The target is an endoplasmic reticulum-type signal peptidase from Bacillaceae: MEERSLPVSGIKYLLQKQGWVDLPSVGVSMYPLIQEGDICRFIPLGSEEVRKGEVVLFVSNQGQLIGHRYFDNFVENGVLYYVCKGDTNFSVDSPVKKSQLIGKLAYIKKEKFQLNSKDFIARLWGGIVLTFPSLPRGCKKYLDLRTRLRK

The starting design is a 69-residue minibinder: QSIFFVKFVKKGEKKLKNPNGKEYYARYYRRNNLVLAVLYDSKGVPIFVAPGKSEKEVEAEIRKFIEKQ

The predicted pose of the binder on its target:
């Protein structure tokens, strides 16, 4: 038994059953708002439509859990697709069907405080990223440089 | 490509009991310095997910949860 994938279906079930799940952030795709090691609380999607700028939790076509920002949507052959992207990524994700969306970000638990997705700062950053997608990529370039200089 | 919840690798599985003798099992997953456990009841139903920075920290959270069951 060399490797087994994270139990995505179990996490999806638990999210629906208890109404939340806490997952650790890995990587830098949502830097600087969400940093590696932050604990993200996700909640189920409600009856309301997902709003542009919100961070959604979805299951990719390869079966991985991904938490990325929702930017736009389109309809193809009667099917609604969501366009999502990591803040620091150049490319959007493969289009996401409604059935792949399993939750949305409610809170980011940082070492000393918690950032609510509804807080002004989080909403402002979302709007900035929607308007200027190169900005978080610039933040990541700074992070990469800082890391090299500490060596 | 940076993926927010990149694959965790299963590290192990451990059977646990609460003070009343009810059995549970925890599957531990690791990615770099991050640990995630999924707790299951005796019927294999997932009942809790605990993130943390070490297996010890995560197991402590798991044991707190099953104590209250």
């Amino acid at each position: 038994m060399e490797e087994r994938s994270l139990p995505v279906s179990g996490i999806k079930y638990l999210l629906q059953k208890q109404g939340w799940v806490d997952l650790p952030s890995v990587g830098v795709s949502m830097y600087p708002l969400i940093q590696e090691g932050d604990i993200c609380r996700f909640i189920p999607l409600g009856s309301e439509e997902v709003r542009k700028g919100e961070v959604v939790l979805f299951v990719s076509n390869q079966g991985q859990l991904i938490g990325h920002r929702y930017f736009d949507n389109f309809v193809e052959n009667g099917v609604l697709y969501y366009v999502c992207k990591g803040d620091t990524n150049f490319s959007v994700d493969s289009p996401v069907k409604k059935s792949q969306l399993i939750g949305k970000l409610a809170y980011i638990k940082k070492e000393k405080f918690q950032l609510n997705s509804k807080d002004f700062i989080a909403r402002l950053w979302g709007g900035i990223v929607l308007t200027f997608p190169s900005l978080p990529r610039g933040c990541k370039k700074y992070l990469d440089l800082r890391t090299r200089l500490r060596k | 490509q940076s993926i927010f919840f990149v694959k965790f690798v299963k590290k192990g599985e451990k059977k646990l009991k609460n003070p009343n003798g009810k059995e549970y099992y925890a599957r531990y997953y690791r990615r770099n310095n991050l640990v995630l456990a999924v707790l299951y009841d005796s019927k294999g139903v997932p009942i809790f997910v605990a993130p943390g920075k070490s297996e010890k920290e995560v197991e402590a959270e798991i044991r707190k949860f099953i104590e209250k069951q």

The binder's N-terminal loop lies along target strands, with F4 against target S25, I34, C40, F42, I66 and G67, and F5 against target L23, P24, L57 and L65. The binder's strands cover a neighboring, largely nonpolar surface that includes target L6, P7, L14 and V21.

Every structure and outcome here is computed, so statements about affinity reflect predictions and not measurements. Each mutant is built on the best design so far, called the template, and compared with it.

V6M+Y29R+V49S lowers predicted affinity. In the template, Y29 rests on target L6 and P7, V49 meets target L14 and V21, and V6 has no steady partner. The mutant cannot be placed reliably. Putting polar side chains on those nonpolar patches is a plausible cause, though no substitution is isolated.

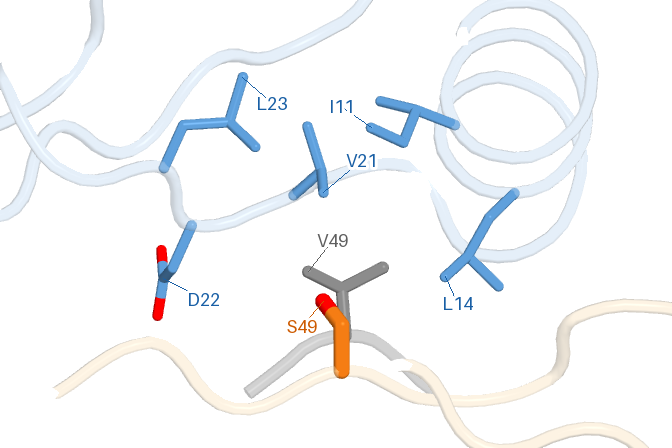
V49S laid onto the template's pose near target L14 and V21, with the old side chain gray, the new one orange and target residues blue. In every panel, a dashed line is a polar contact in that particular model; some don't hold up in repeat predictions, and the text doesn't count them.

With F4L+L34D+L36Q+F48Y, predicted affinity decreases. The substitutions shrink the well-packed F4, make the side chains facing target G37 and L6 polar, and add a hydroxyl to F48, which only grazes target L14 and W20. No dependable structure emerges to show which change matters.

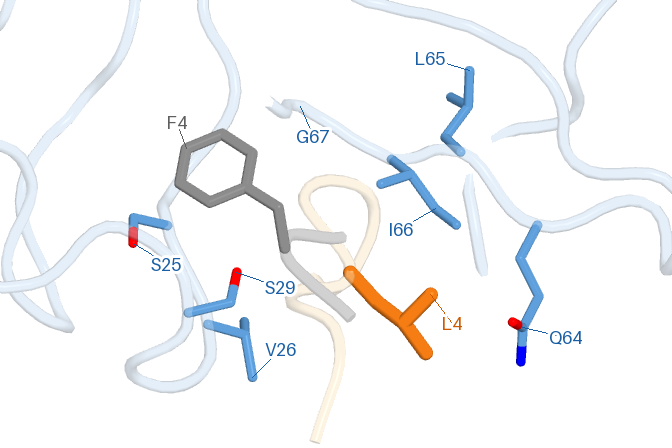
F4L beside target S25, I66 and G67.

S2T+I3F+F5N+L36Y leaves predicted affinity about the same. The binder shifts, with T2 hydrogen bonding to target S29 and M30, and F3 keeping the packing on target Q64 and I66. N5 gives up the ring's contacts with target L23, P24 and L57 but hydrogen bonds to the target backbone at L65, as Y36 does at L6. New polar contacts may offset the lost packing.

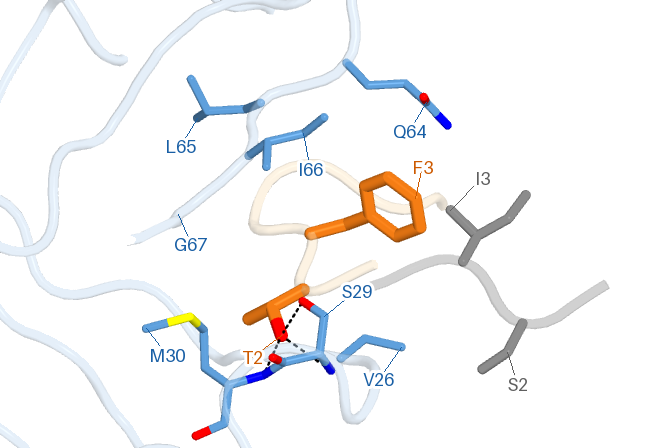
S2T and I3F near target S29, M30, Q64 and I66, with the old binder laid onto the new pose.

Predicted affinity is lower for L36H. The leucine sits against target L6, and the histidine mutant has no trustworthy placement. A polar ring is probably a poor replacement in this leucine-to-leucine contact.

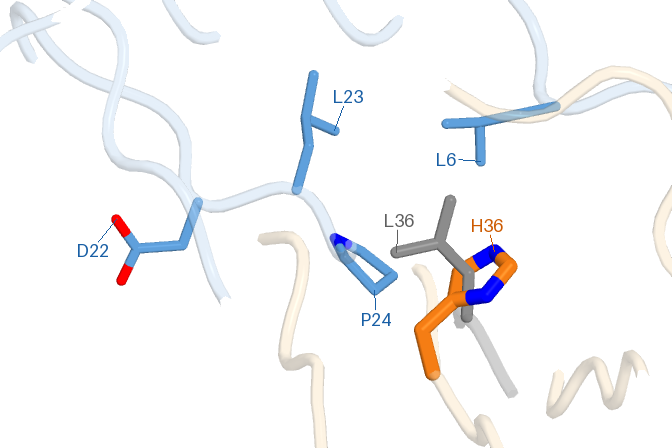
L36H with target L6, D22, L23 and P24.

F4Y+F5W+L34F+V38A also decreases predicted affinity. Both aromatic residues at positions 4 and 5 grow, as does the side chain facing target G37, while the one on target P7 shrinks. Crowding or lost packing could be responsible, but the modelled complex is too uncertain to say.

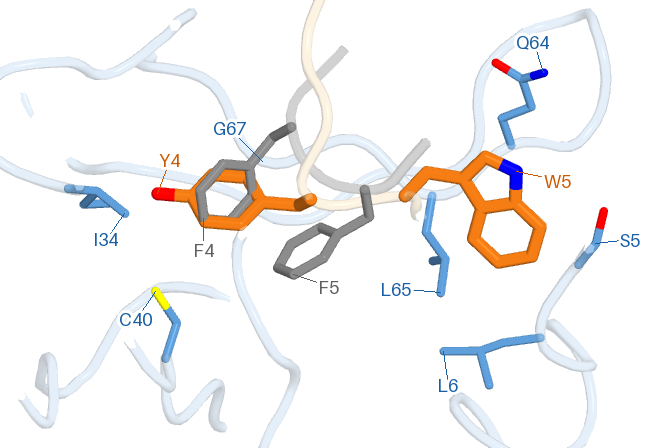
F4Y and F5W among target I34, C40, L65 and G67.

K10M increases predicted affinity and is carried forward. The lysine lay against target R4, bringing like charges together. Methionine keeps that packing, reaches target E3 and forms a backbone-to-backbone hydrogen bond with R4. Removing the charge while keeping a long side chain likely lets the binder's first strand settle against the target's N-terminal segment.

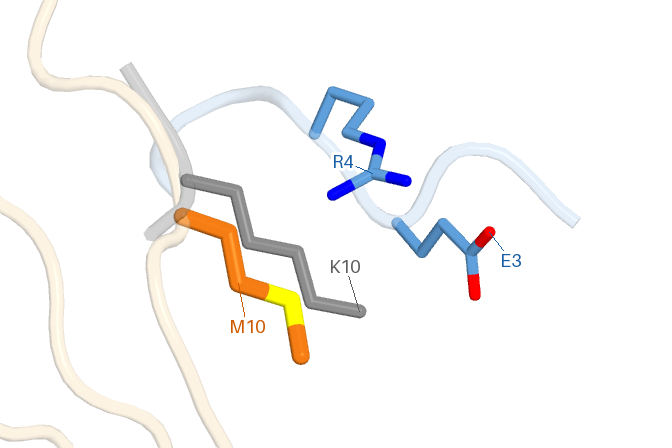
K10M next to target E3 and R4.

With I3N, predicted affinity is essentially unchanged. In this template I3 only brushes target V26, Q64 and L65, and asparagine is similarly loose near target V26, Q64 and I66. There seems to be little to lose or gain in this arrangement, and isoleucine stays.

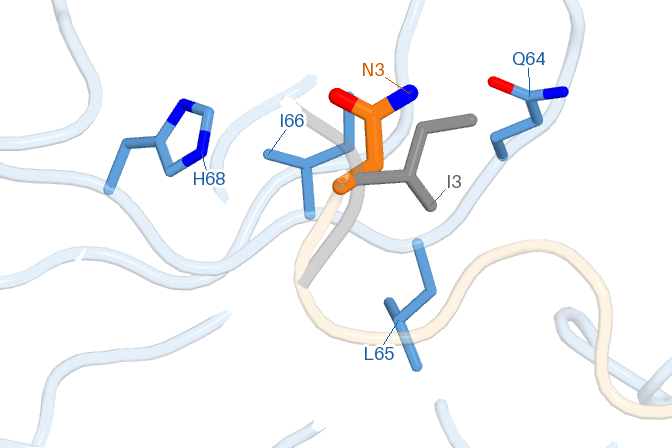
I3N near target Q64, L65, I66 and H68.

R27E makes no clear difference to predicted affinity. The arginine had no lasting target contact, whereas glutamate forms a salt bridge with target R4. The pairing looks attractive, but exposed salt bridges often gain little over contact with water, which may apply here. The template is unchanged.

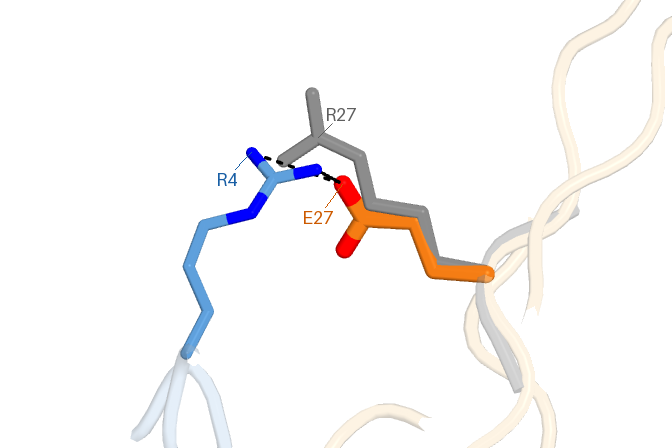
R27E and target R4.

Predicted affinity holds steady for K7H. The lysine skims target Q64 and histidine finds no regular partner, so this loop side chain appears to contribute little.

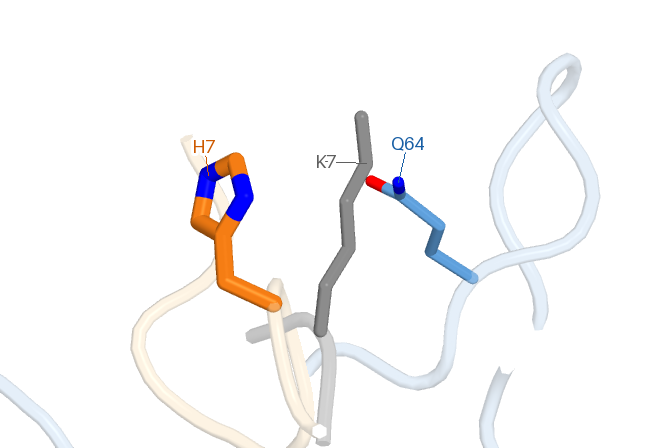
K7H beside target Q64.

F4I+K7H+L36F+P46N makes predicted affinity far lower. It removes the ring lodged against target I34, C40 and F42, enlarges the side chain on target L6 and L23, and replaces the proline lying on the target helix at G10, Y13 and L14. No reliable binding mode is found. Since K7H was neutral alone, suspicion falls on the other three.

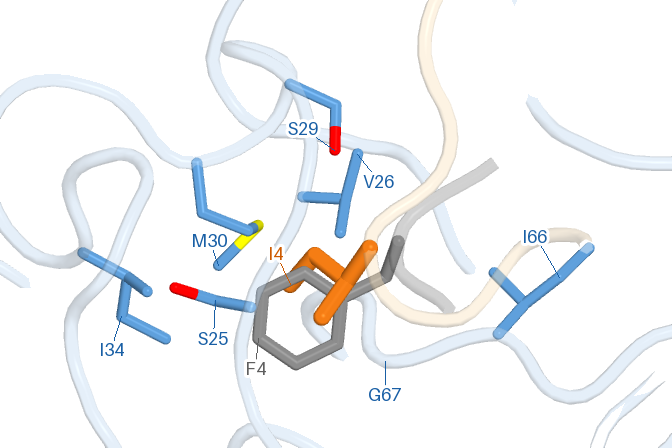
F4I among target S25, I34, I66 and G67.

For V6N+F8E+Y28F+V49L, predicted affinity stays roughly level. As the binder shifts, position 6 moves from target V26 to Q64, and E8 loses the phenylalanine's packing on target P24 and V26. L49 keeps target L14 and trades V21 for I11 and L23, while position 28 remains off the interface. The gains and losses may simply cancel.

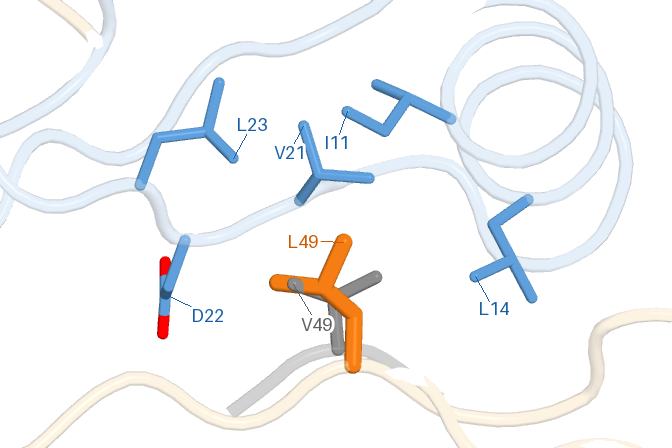
V49L with target I11, L14, V21 and L23.

Predicted affinity is higher with S2N+F4D+R27E+L36V, which becomes the template. E27 forms its salt bridge with target R4, and V36 touches target L6 and P24 where leucine touched L6 and L23. Binder F8 and V9 pick up target L6 and E3, respectively.

Yet N2 loses the serine's hydrogen bonds to target H68 and N89, and D4 abandons the phenylalanine's extensive packing to hover by target V26 and G27. The contacts do not readily explain the net gain. R27E alone was neutral, so the other substitutions or the combination must matter.

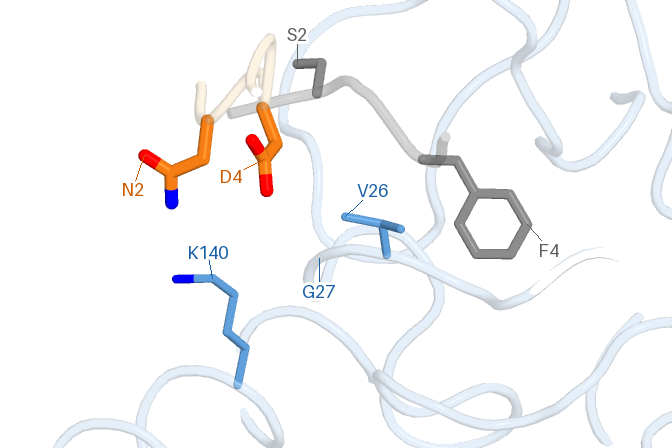
F4D and S2N near target V26, G27 and K140, with the old binder laid onto the new pose.

I3N+R30K+V38M raises predicted affinity, and all three substitutions are kept. Where I3 had no steady contact, N3 hydrogen bonds to target S25 and S29 and to the backbone of S29 and M30. M38 extends the valine's contact with target P7 to L6 and G10, while position 30 stays out of contact.

Either the polar network or the longer nonpolar side chain could account for the gain. I3N did nothing earlier, so any benefit from it probably depends on context, perhaps on the room F4 vacated near target S25.

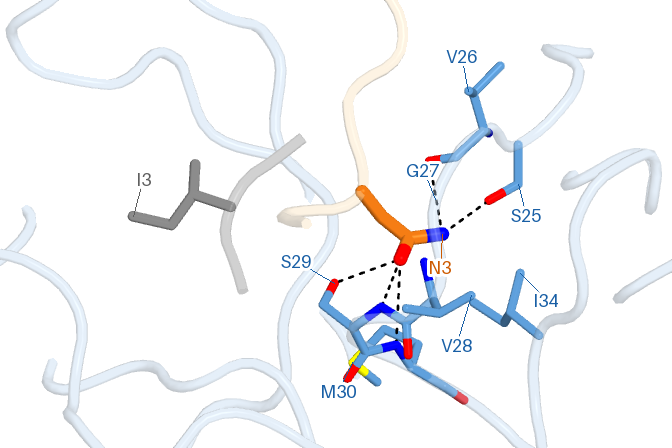
I3N with target S25, S29 and M30, with the old binder laid onto the new pose.

Predicted affinity decreases sharply for V6I+M10E+Y29F+P51F. Position 6 leaves target V8 and L65 for V26. E10 loses the methionine's packing and backbone hydrogen bond with target R4, despite its complementary charge. F29 retains the tyrosine's partners, and F51 retains the proline's except target L23. Binder Q1 and N2 also lose hydrogen bonds to target S29 and N89, so the damage appears spread across the interface.

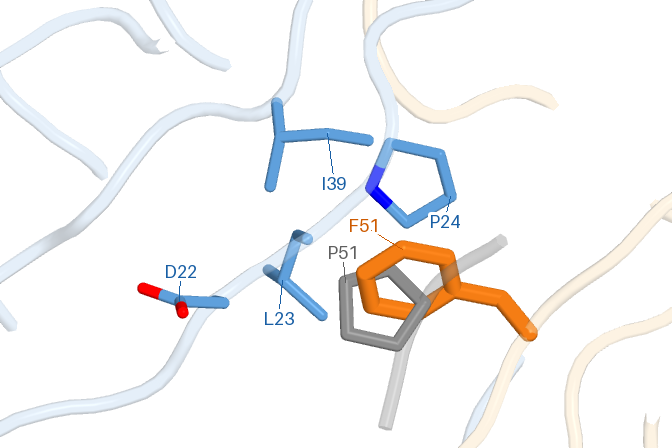
P51F against target D22, L23, P24 and I39.

V9A+Y29F+V49Q+P51L gives much lower predicted affinity. In the template, V9 touches target E3, Y29 covers target S5 through P7, V49 meets target L14 and V21, and P51 fits against target D22 through P24 and I39. The mutant's position is unresolved, but a polar amide at 49 and the loss of the rigid proline are reasonable suspects.

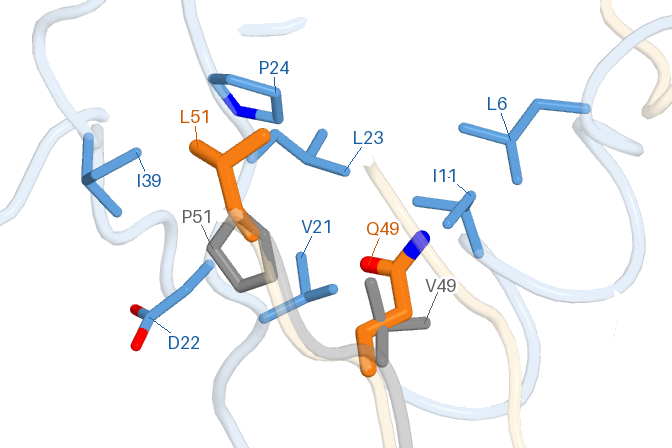
P51L and V49Q laid onto the template's pose near target V21, D22, P24 and I39.

With V6D alone, predicted affinity increases, and the template takes on the aspartate. It preserves the valine's contacts with target V8 and L65, adds Q64 and hydrogen bonds to the L65 backbone. That bond may steady the whole loop, since binder Q1 and N3 both gain contacts with target G27. Farther away, binder K53 forms a salt bridge with target E111.

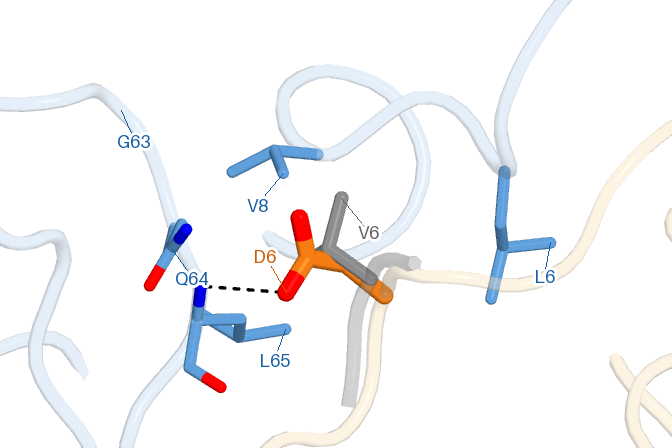
V6D beside target V8, Q64 and L65.

V9K has little effect on predicted affinity. Lysine lies against target E3 just as valine does, and the opposite charges produce no salt bridge in the model. Valine remains.

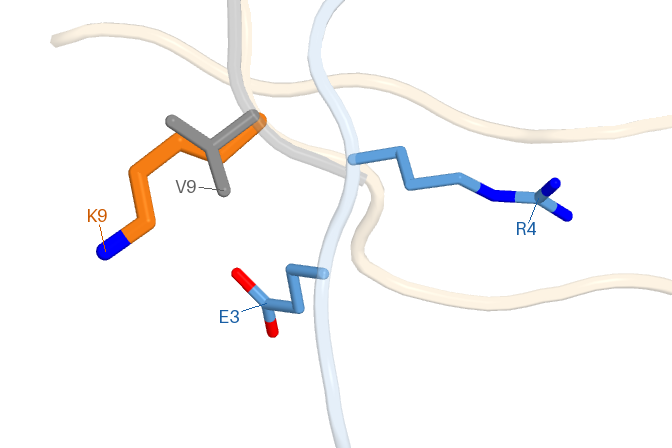
V9K near target E3 and R4.

Predicted affinity is far lower for F8Q+G12V+V49L. F8 had packed against target P24 and made a backbone hydrogen bond with target L6, while Q8 touches target E3 instead. L49 keeps target I11 but exchanges L14 and V21 for L23, and position 12 has no steady contact either way. The binder shifts, and its Q1 lets go of target G27 through S29. An earlier mutant tolerated V49L along with the loss of F8, so the cause may lie in the changed template, the glutamine or a backbone effect of G12V.

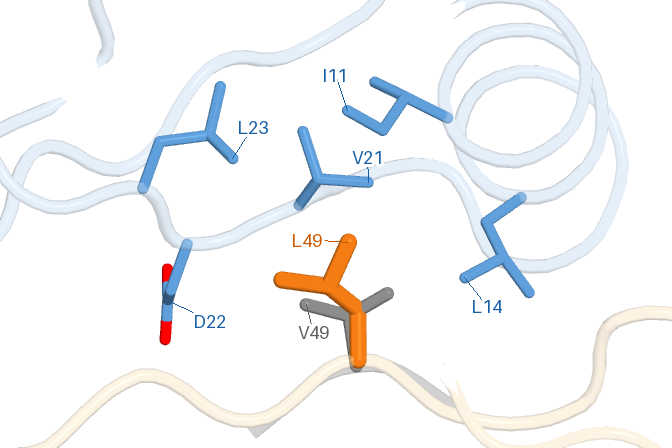
V49L among target I11, L14, V21 and L23.

E61K leaves predicted affinity about where it was. Neither side chain at this binder helix position engages the target, which is consistent with the charge reversal having so little effect.

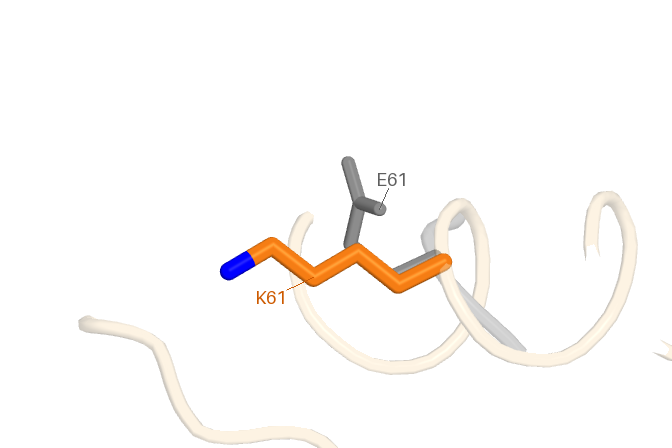
E61K, with no target residue close enough to draw.

The best design is the template produced by V6D, and its predicted affinity is far higher than that of the start. It has a confidently modelled interface and carries S2N+I3N+F4D+V6D+K10M+R27E+R30K+L36V+V38M.

Its sequence is: QNNDFDKFVMKGEKKLKNPNGKEYYAEYYKRNNLVVAMLYDSKGVPIFVAPGKSEKEVEAEIRKFIEKQ

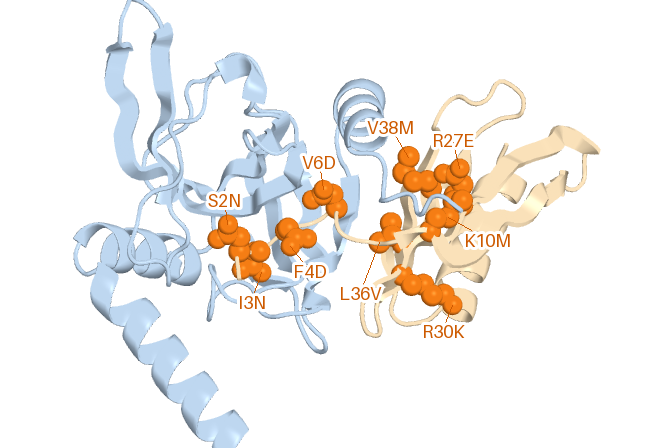
The whole final complex, with the target pale blue, the binder pale orange and side chains that differ from the start as orange spheres.

For this target, the predictions favor a polar N-terminal loop around an aromatic anchor. In the final model, binder N2 hydrogen bonds to target H68 and N89, N3 to target S25, S29 and the nearby backbone, and D6 to the backbone of target L65. Binder F5 packs broadly, including against target C40 and F42, which F4 originally covered. Position 4 therefore need not be aromatic, given suitable accompanying changes.

Along the binder's strands, the predictions favor uncharged methionine over lysine at position 10, beside target R4. They also favor nonpolar surface against the target's L6, P7, L14, V21 and P24, supplied by binder F8, Y29, V36, M38, P46, V49 and P51. Histidine at 36 is best avoided, and polar residues at 49 or replacement of either proline look risky, although that evidence comes only from combined substitutions. Simply placing an opposite charge near target E3 or R4 does not by itself raise predicted affinity.